Substitutions in a nanobody directed against a phage tail assembly chaperone

The target was a phage tail assembly chaperone from Nitrosomonas.

Target sequence: MAFKIAKNPTFKSRVEVDTPNHKGGHDRSTFMAEFSRTTVQELEELRKVPQADVMRRKLVGWDEFNGDDNQPVEYNEDTLEALISVPEALLGLTNAFWGSVVKGREKN

Starting nanobody, numbered sequentially along the chain: EVQLLESGGGEVQPGGSLRLSCAASGFTVSEYNVSWYRQAPGKQREWVSIIAPDGSTRYAESVKGRFTISRDNAKNTLYLQMSSLRAEDTAVYYCARIELIVQPGKPPKLIFYWGQGTLVTVKP

Co-folded model of the target and the binder:
């Protein structure tokens, strides 16, 4: 008999957001994203969809991410969309998610 | 200058309907995600609904099937049609737009632009 694992395990990954600056280089911001764990079958499906949709499905929270009142920004559908609508943020999230999934598979 | 002005609140009986409006200036509503939030007395402000530039809409579970978000691009105005209202829907309703700010060497920030709110009271 197999014991089933609780159905919402997650992992955290550091997200790097790099934006072009007025000096021809980039400025870096970081925060911690929390992603739901993914089966091999789901990973294959996620490779076929836009990365914004991957984030809508797999990003479930964050830490070290504040609003203008210096308080933590609550994760909800609106704040998620605000984050992923910025290309540099979506790229950072995408790199963090896939980097964690690939690295975990290679280490095993 | 981004400004948002809500209107259309009032008192209504349970099961009734109201339509809220949010007149926007300083930006074009069809080019951004725009949303409704609400805050009941003594409670935290909570997300209610969002409409995206492509017209797609999403709703908090507590209002799904009863509320409809929409916009009129010619009037640069966001709407919330509320039906089957319940006592727990009593709150000040706000429309909002969010901007992400990336700061060198610091975590990114989300900046909210809020209106002043409009009160909806559902009588017992």
């Amino acid at each position: 008999m197999a014991f089933k694992i609780a159905k919402n395990p997650t992992f955290k990954s550091r997200v790097e957001v790099d934006t072009p600056n007025h000096k021809g280089g980039h400025d870096r911001s970081t925060f911690m994203a929390e992603f739901s764990r993914t089966t091999v079958q789901e990973l294959e499906e996620l490779r076929k969809v836009p990365q914004a949709d991957v984030m809508r499905r797999k990003l479930v929270g964050w830490d070290e991410f504040n609003g203008d009142d210096n308080q933590p920004v609550e994760y909800n559908e609106d704040t998620l969309e605000a984050l992923i609508s910025v290309p540099e943020a979506l790229l950072g999230l995408t790199n963090a998610f896939w980097g964690s999934v690939v690295k975990g598979r290679e280490k095993n | 200058e981004v400004q948002l002005l809500e209107s259309g609140g009032g008192e209504v009986q349970p099961g009734g309907s109201l339509r809220l409006s949010c007149a926007a200036s300083g930006f074009t509503v069809s080019e951004y995600n725009v949303s409704w939030y609400r805050q009941a007395p003594g409670k935290q402000r909570e997300w209610v609904s969002i409409i995206a530039p492509d017209g797609s809409t999403r709703y908090a579970e507590s209002v799904k099937g009863r509320f409809t978000i929409s916009r009129d691009n010619a009037k640069n105005t966001l709407y919330l049609q509320m039906s089957s209202l319940r006592a727990e829907d009593t709150a000040v309703y706000y429309c909002a737009r969010i901007e992400l700010i990336v700061q060198p060497g610091k975590p990114p920030k989300l900046i909210f632009y809020w209106g002043q709110g409009t009160l909806v009271t559902v009588k017992p």

All structures and effects on binding described here were computed, not measured.

The first design changed valine 102 to tyrosine, proline 104 to arginine, glycine 105 to tyrosine and lysine 109 to histidine, all in the nanobody's CDR3. On the target, the valine had touched Val17 and Thr19, the proline Asp27, the glycine the Arg28 backbone, and the lysine Gly67 and Asp68. Predicted affinity was far lower than that of the starting nanobody, which was retained. No reliable binding pose emerged, so contacts could not explain the loss.

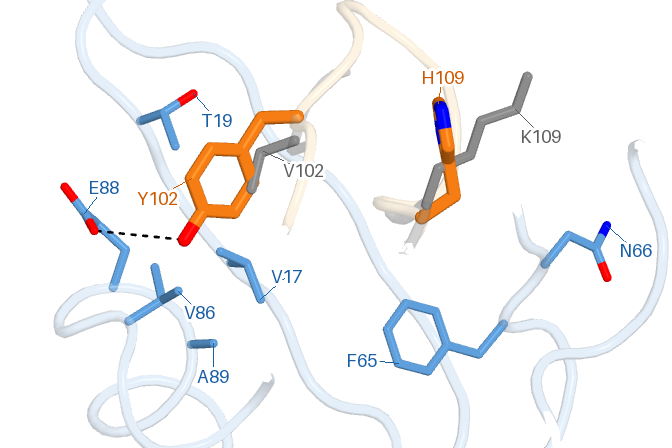
Lysine 109 to histidine and valine 102 to tyrosine near target Val17, Thr19 and Phe65, with old side chains gray, new ones orange and target residues blue. The close-ups each come from a single predicted structure, whose polar contacts are dashed; the description keeps to bonds found in a majority of the models.

The second design changed proline 107 to asparagine in CDR3, where the proline had only grazed target Ser29, Thr30 and Glu64. It was predicted to associate more readily than the starting nanobody and became the best design so far. The pose shifted, and the asparagine lay against target Asn66 and Gly67, hydrogen bonding to the Gly67 backbone and to Asn70. Its amide probably suited this polar loop by offering hydrogen bonds that a proline side chain cannot.

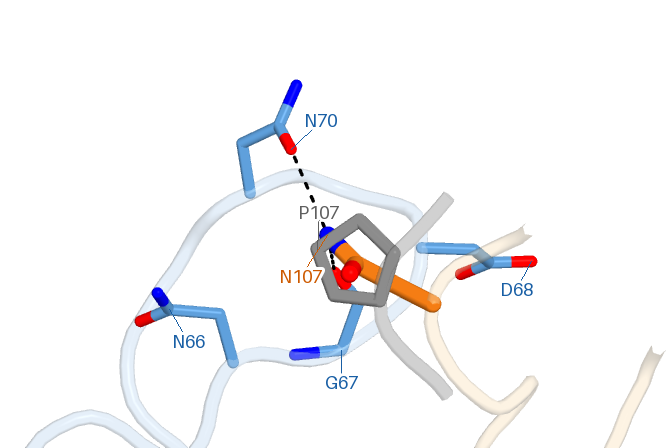
Proline 107 to asparagine near target Asn66, Gly67 and Asn70, with the old binder superposed on the new pose.

The third design changed valine 102 to leucine, lengthening a side chain that had rested on target Thr19 and Val86. In the model it bound about as tightly as the best design so far, and valine was kept. The leucine met target Val17 instead, in a shifted pose, apparently trading one small nonpolar contact area for another.

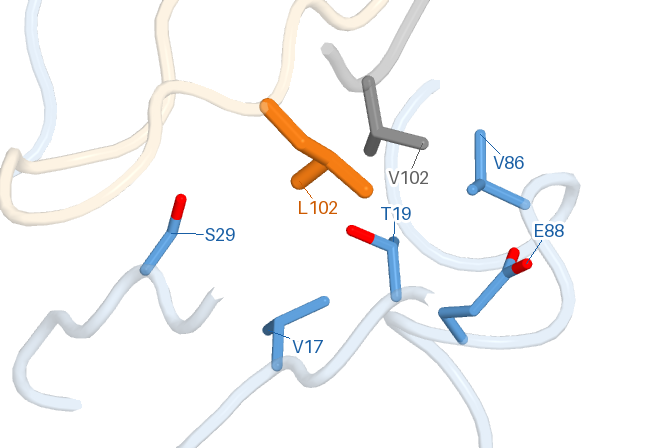
Valine 102 to leucine near target Val17, Thr19 and Val86.

The fourth design changed arginine 58 to glutamate in CDR2, along with valine 102 to tyrosine, proline 104 to asparagine and proline 108 to histidine. The arginine had formed salt bridges with target Glu77 and Glu81, while the others had touched a surface including target Thr19, Asp27 and Phe65. Following these changes, the nanobody was expected to bind far less tightly, and they were dropped. It could not be placed on the target with confidence. Repulsion between glutamates was plausible, but that change was not isolated.

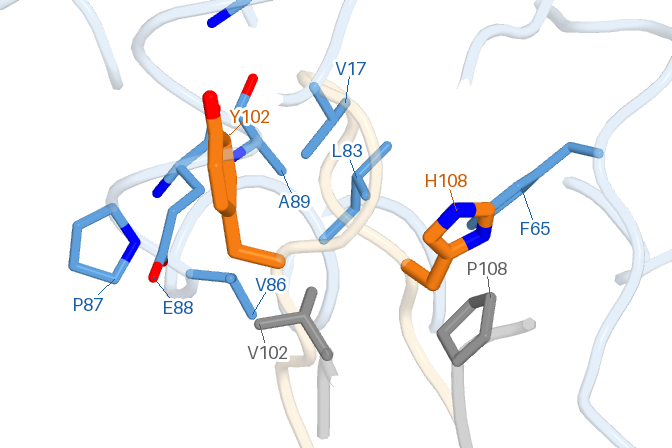
Proline 108 to histidine and valine 102 to tyrosine, superposed on the earlier pose near target Val17, Phe65 and Val86.

The fifth design changed proline 108 to glycine. The proline had sat against target Phe65 and shared a backbone hydrogen bond with target Asp68. Judged against the best design so far, the change greatly diminished predicted binding and was not kept. No dependable pose was available to inspect, although removing the ring may have cost both nonpolar contact and loop rigidity.

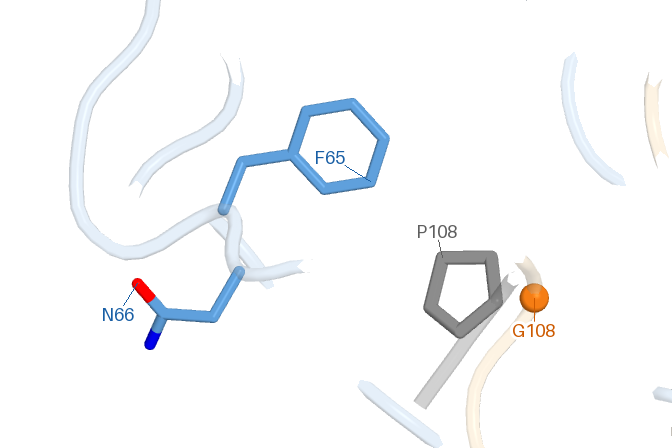
Proline 108 to glycine, superposed on the earlier pose near target Phe65 and Asn66.

The sixth design changed isoleucine 50 to leucine and arginine 58 to tyrosine in CDR2, and asparagine 107 to valine and leucine 110 to isoleucine in CDR3. The CDR2 pair had covered target Glu77, Asp78 and Glu81, the asparagine had bonded to target Gly67 and Asn70, and the leucine had touched target Val73. Computed affinity was far lower, and the design was set aside. Binder Ile110 additionally reached target Phe65 and Thr79, but the arginine's salt bridges and the asparagine's hydrogen bonds were gone, losses that probably outweighed the added packing.

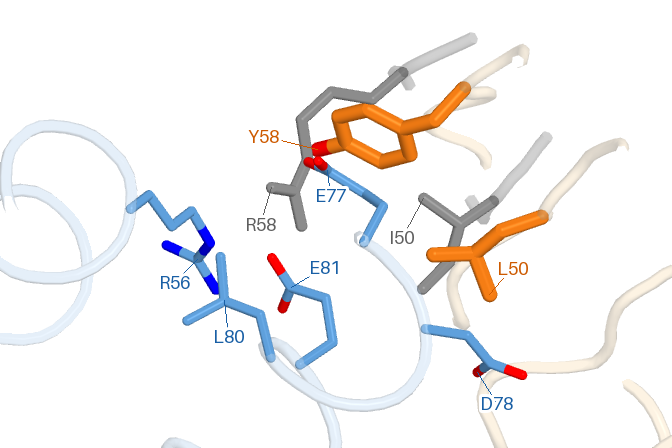
Arginine 58 to tyrosine and isoleucine 50 to leucine near target Glu77, Asp78 and Glu81.

The seventh design changed asparagine 107 to glutamate, replacing the amide that had bonded to target Gly67 and Asn70. It was predicted to associate far less readily than the best design so far, so asparagine stayed. The glutamate left that loop and only brushed target Ser29 and Thr30. A carboxylate cannot donate hydrogen bonds, and it may also have been repelled by target Asp68.

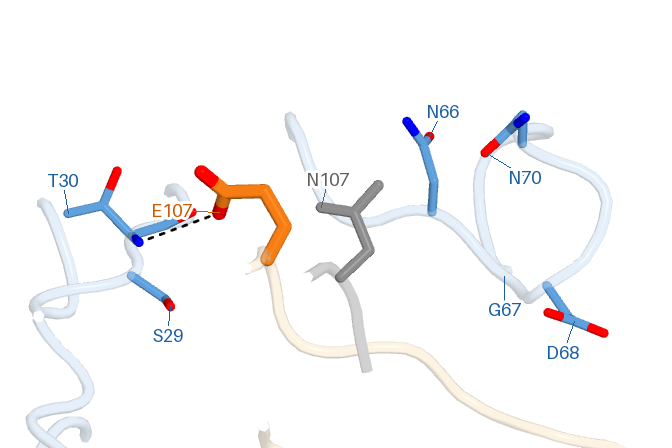
Asparagine 107 to glutamate near target Ser29, Gly67, Asp68 and Asn70.

The eighth design changed isoleucine 50 to arginine, proline 104 to tyrosine, proline 108 to asparagine and lysine 109 to threonine. On the target, the isoleucine had met Asp78 and Glu81, the prolines a surface including Asn21 and Phe65, and the lysine Asp68. The modelled nanobody bound much more loosely and was discarded. Its placement was too uncertain to assign contacts, though the result agreed with the earlier cost of replacing binder Pro108.

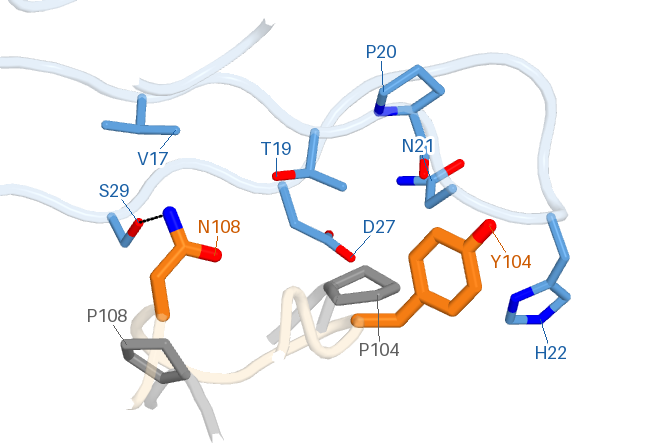
Proline 108 to asparagine and proline 104 to tyrosine near target Val17, Thr19, Asn21 and Asp27.

The ninth design changed arginine 58 to lysine, glutamine 103 to valine, glycine 105 to asparagine and leucine 110 to phenylalanine. The arginine had paired with target Glu77 and Glu81, the glutamine had made little contact, the glycine backbone had bonded to target Asp27, and the leucine had touched target Val73. With these changes, binding was expected to be less tight, and none was carried forward. In a shifted pose, the phenylalanine lay among target Trp62, Phe65, Val73, Thr79 and Ala82, but the Glu81 salt bridge and Asp27 hydrogen bond disappeared. Any benefit from the ring may have been masked by the accompanying changes.

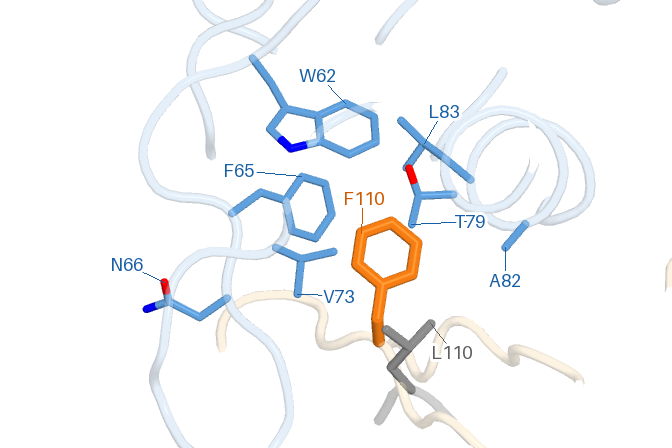
Leucine 110 to phenylalanine near target Trp62, Phe65, Val73 and Thr79.

The tenth design changed isoleucine 50 to valine, arginine 58 to lysine, proline 104 to leucine and lysine 109 to asparagine. Both CDR2 residues had reached target Glu81, the proline had touched target Thr19, Asn21 and Asp27, and the lysine target Asp68. Predicted affinity was far lower than that of the best design so far, which stood. Both salt bridges survived and the asparagine hydrogen bonded to target Asp68, but the valine fell short of target Glu81 and the leucine scarcely met the target. Thinner packing was a possible cause.

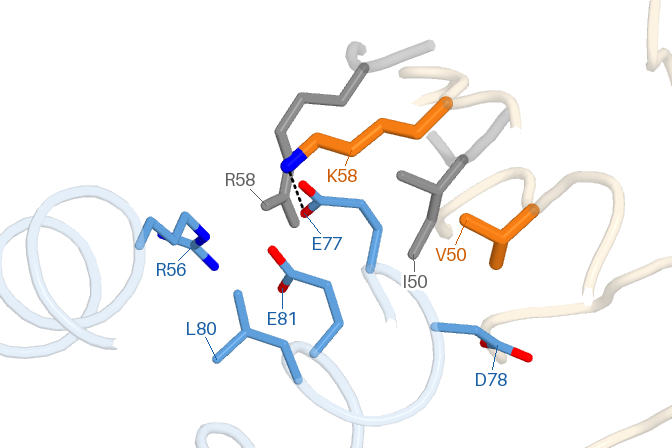
Arginine 58 to lysine and isoleucine 50 to valine near target Glu77, Asp78 and Glu81.

The eleventh design changed isoleucine 98 to valine, lysine 106 to glutamine, leucine 110 to phenylalanine and isoleucine 111 to lysine, all in CDR3. Binder Ile98 had touched target Asp78 and Ala82, the leucine had touched target Val73, and the other two had lacked stable contacts. This variant was predicted to associate far more readily and became the best design so far.

The phenylalanine filled a pocket formed by target Trp62, Phe65, Val73, Thr79, Ala82 and Leu83, while its backbone hydrogen bonded to those of target Asn66 and Asp68. The new lysine formed a salt bridge with target Asp68, the valine kept its predecessor's partners, and the glutamine remained unengaged. Binder Asn107 now rested on target Ser29, and binder Lys109 bonded to target Asn70. Aromatic burial and charge pairing probably both helped, but this design could not apportion the credit.

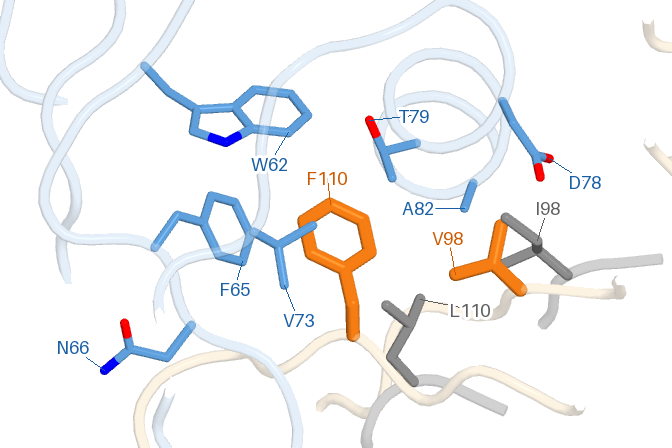
Leucine 110 to phenylalanine and isoleucine 98 to valine near target Trp62, Phe65, Asp78 and Ala82.

The twelfth design changed isoleucine 50 to proline, arginine 58 to asparagine, lysine 111 to glycine and phenylalanine 112 to leucine. On the target, the first two had covered Glu77, Asp78 and Glu81, the lysine had paired with Asp68, and the phenylalanine had lain on Val73 and Thr79. Relative to the best design so far, the changes conferred greatly diminished binding in the prediction and were rejected. All four new residues made only glancing contact, suggesting that the smaller, uncharged side chains had surrendered packing as well as salt bridges.

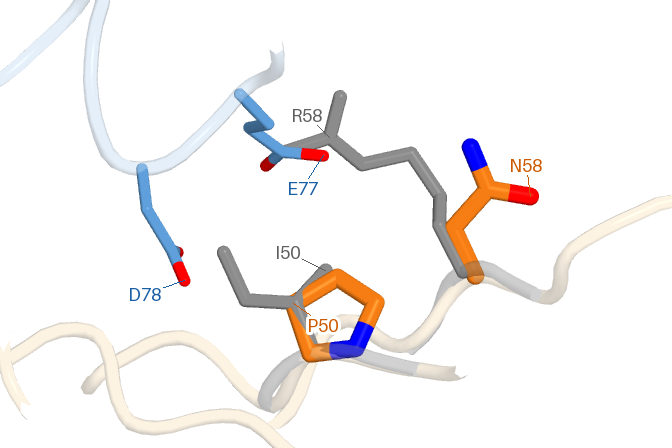
Arginine 58 to asparagine and isoleucine 50 to proline near target Glu77 and Asp78, with the old binder superposed on the new pose.

The thirteenth design changed only arginine 58 to lysine, at the position bridging target Glu77 and Glu81. Computed affinity was similar, and arginine was retained. The lysine kept just the salt bridge to target Glu77, implying that one charge pair sufficed here.

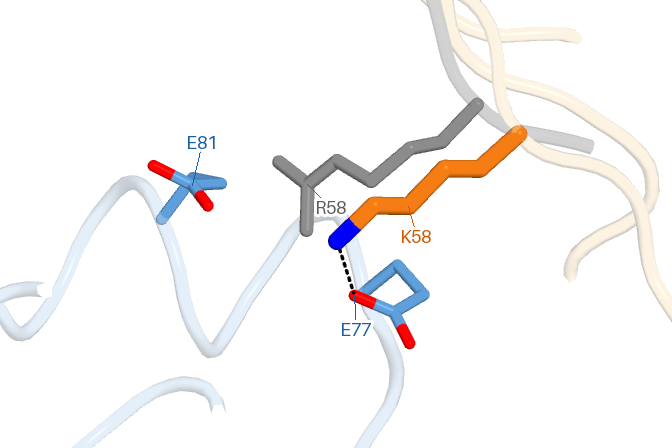
Arginine 58 to lysine near target Glu77 and Glu81.

The fourteenth design changed valine 98 to isoleucine, restoring the starting residue where valine had touched target Asp78 and Ala82. It was predicted to associate less readily, so valine stayed. The isoleucine kept both contacts and added target Thr79, so lost contacts did not explain the decline. The extra carbon may have crowded the target helix, and the reversal suggested that valine had contributed to the eleventh design's gain.

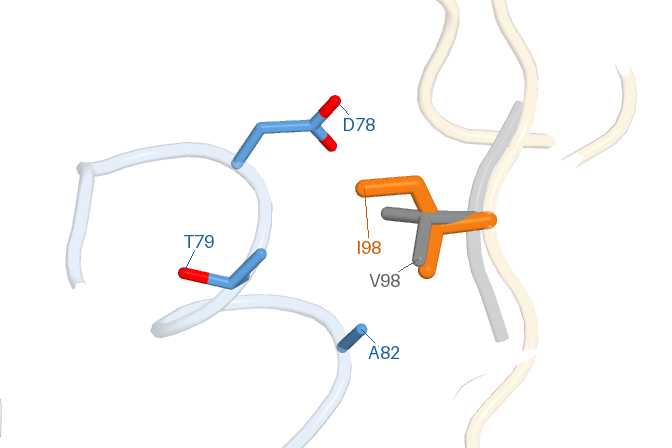
Valine 98 to isoleucine near target Asp78, Thr79 and Ala82.

The fifteenth design changed arginine 58 to tyrosine, valine 102 to methionine, proline 108 to histidine and lysine 109 to leucine. On the target, the arginine had paired with Glu77 and Glu81, the valine had touched Thr19, the proline Val17 and Phe65, and the lysine had bonded to Asn70. In the model this nanobody bound far more loosely, and it was dropped. The pose shifted and the methionine reached target Val17, Phe31 and Leu83, which apparently did not compensate for losing the arginine's salt bridges, the lysine's hydrogen bond and the proline ring.

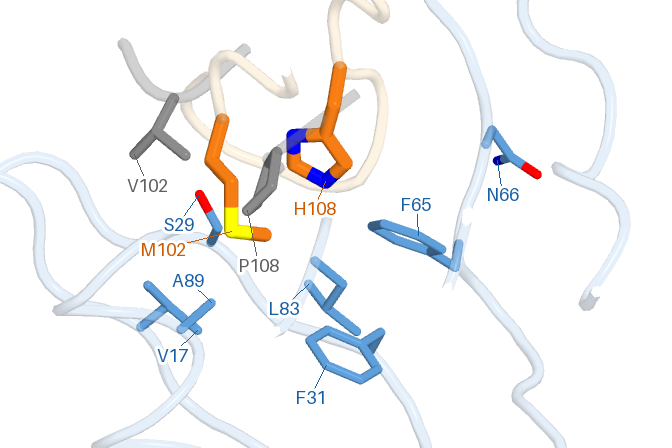
Proline 108 to histidine and valine 102 to methionine near target Val17, Phe31, Phe65 and Leu83.

The sixteenth design again changed proline 108 to glycine, now in a loop where the proline had contacted target Val17 and Phe65. Following the change, the nanobody was expected to bind less tightly, and proline was kept. The glycine only skimmed the target, and binder Val98 lost contact with target Ala82. The penalty was milder than before, perhaps because the neighboring residues were now better anchored.

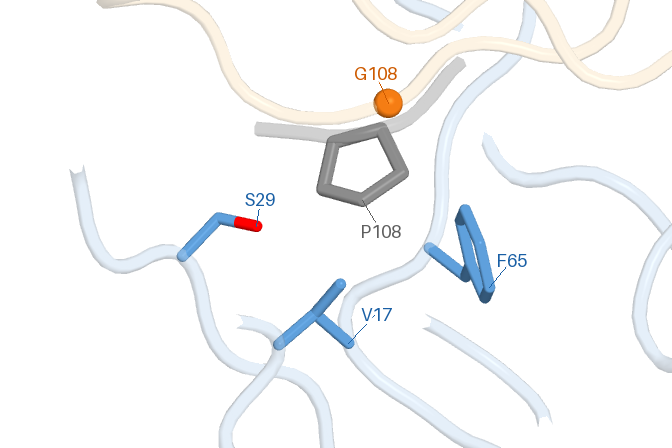
Proline 108 to glycine near target Val17, Ser29 and Phe65.

The seventeenth design changed proline 104 to tyrosine, proline 108 to leucine, phenylalanine 110 to isoleucine and lysine 111 to histidine. The prolines had touched target Asn21, Val17 and Phe65, the phenylalanine had occupied the pocket, and the lysine had paired with target Asp68. Judged against the best design so far, the changes sharply diminished computed binding and were not adopted. Within the target pocket the isoleucine reached only Phe65 and Val73, and the histidine offered a hydrogen bond in place of the salt bridge. Both differences probably mattered, as may the loss of two loop-stiffening prolines.

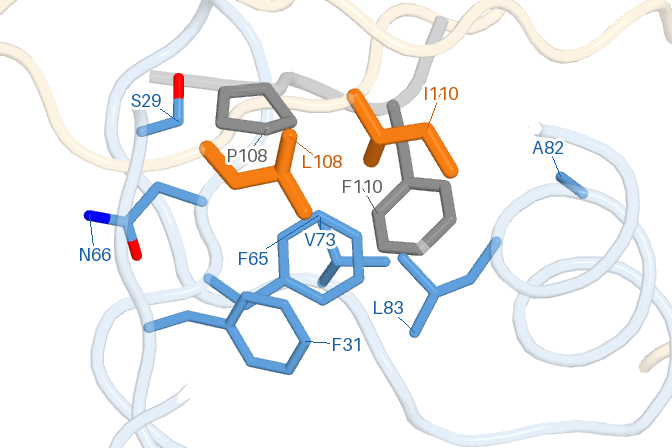
Phenylalanine 110 to isoleucine and proline 108 to leucine near target Ser29, Phe31, Phe65 and Val73.

The eighteenth design changed glycine 105 to tyrosine, asparagine 107 to histidine, proline 108 to leucine and phenylalanine 110 to tyrosine. On the target, the glycine had bonded to Asp27, the asparagine had touched Ser29, the proline Val17 and Phe65, and the phenylalanine the pocket. Predicted affinity was lower, and the design was set aside. Binder Tyr110 kept most pocket contacts and hydrogen bonded to the target Thr79 backbone but missed target Leu83, while the histidine made little contact. Burying a hydroxyl or losing the proline could have been responsible, but these effects were not separated.

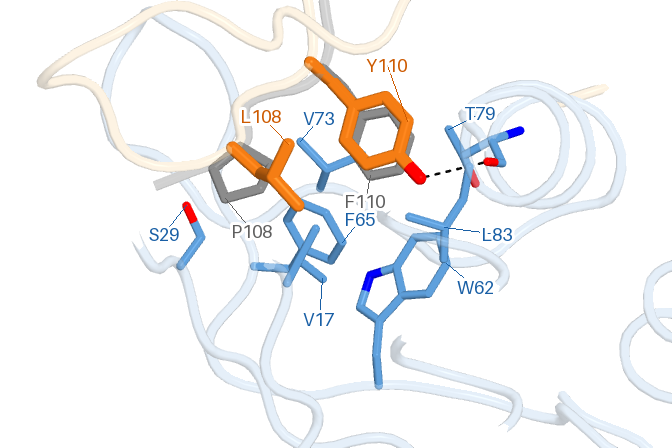
Phenylalanine 110 to tyrosine and proline 108 to leucine near target Val17, Trp62, Phe65 and Thr79.

The eleventh design was the best overall, with a confidently modelled interface and far stronger predicted binding than the starting nanobody. It carried isoleucine 98 to valine, lysine 106 to glutamine, proline 107 to asparagine, leucine 110 to phenylalanine and isoleucine 111 to lysine.

Final sequence: EVQLLESGGGEVQPGGSLRLSCAASGFTVSEYNVSWYRQAPGKQREWVSIIAPDGSTRYAESVKGRFTISRDNAKNTLYLQMSSLRAEDTAVYYCARVELIVQPGQNPKFKFYWGQGTLVTVKP

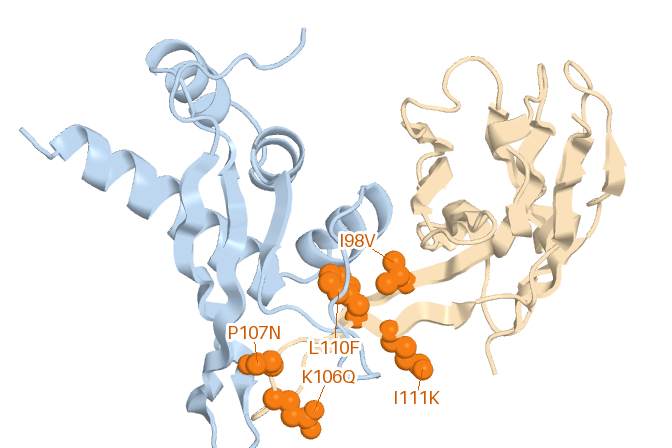
The final complex, with the target pale blue, the binder pale orange and side chains that differ from the start as orange spheres.

Taken together, the predictions favored a CDR3 that placed Phe110 in the largely hydrophobic pocket around target Trp62, Phe65 and Leu83, supported by binder Leu100 and Phe112, a rigid Pro108 and a compact Val98. They also favored positive side chains facing the target's acidic residues, with binder Lys111 at target Asp68 and either arginine or lysine at binder position 58 by target Glu77. Binder Ser35 and Tyr37, never varied, hydrogen bonded to target Asp78, against which binder Ile50 also lay. Asparagine was the preferred residue tested at binder position 107, and position 102 accepted valine or leucine. Single changes argued against glycine at binder position 108, glutamate at 107 and isoleucine at 98. Combined changes argued, less directly, against removing the positive charge at 58 or 111, replacing binder Ile50 or Pro104, or shrinking the aromatic side chain at 110.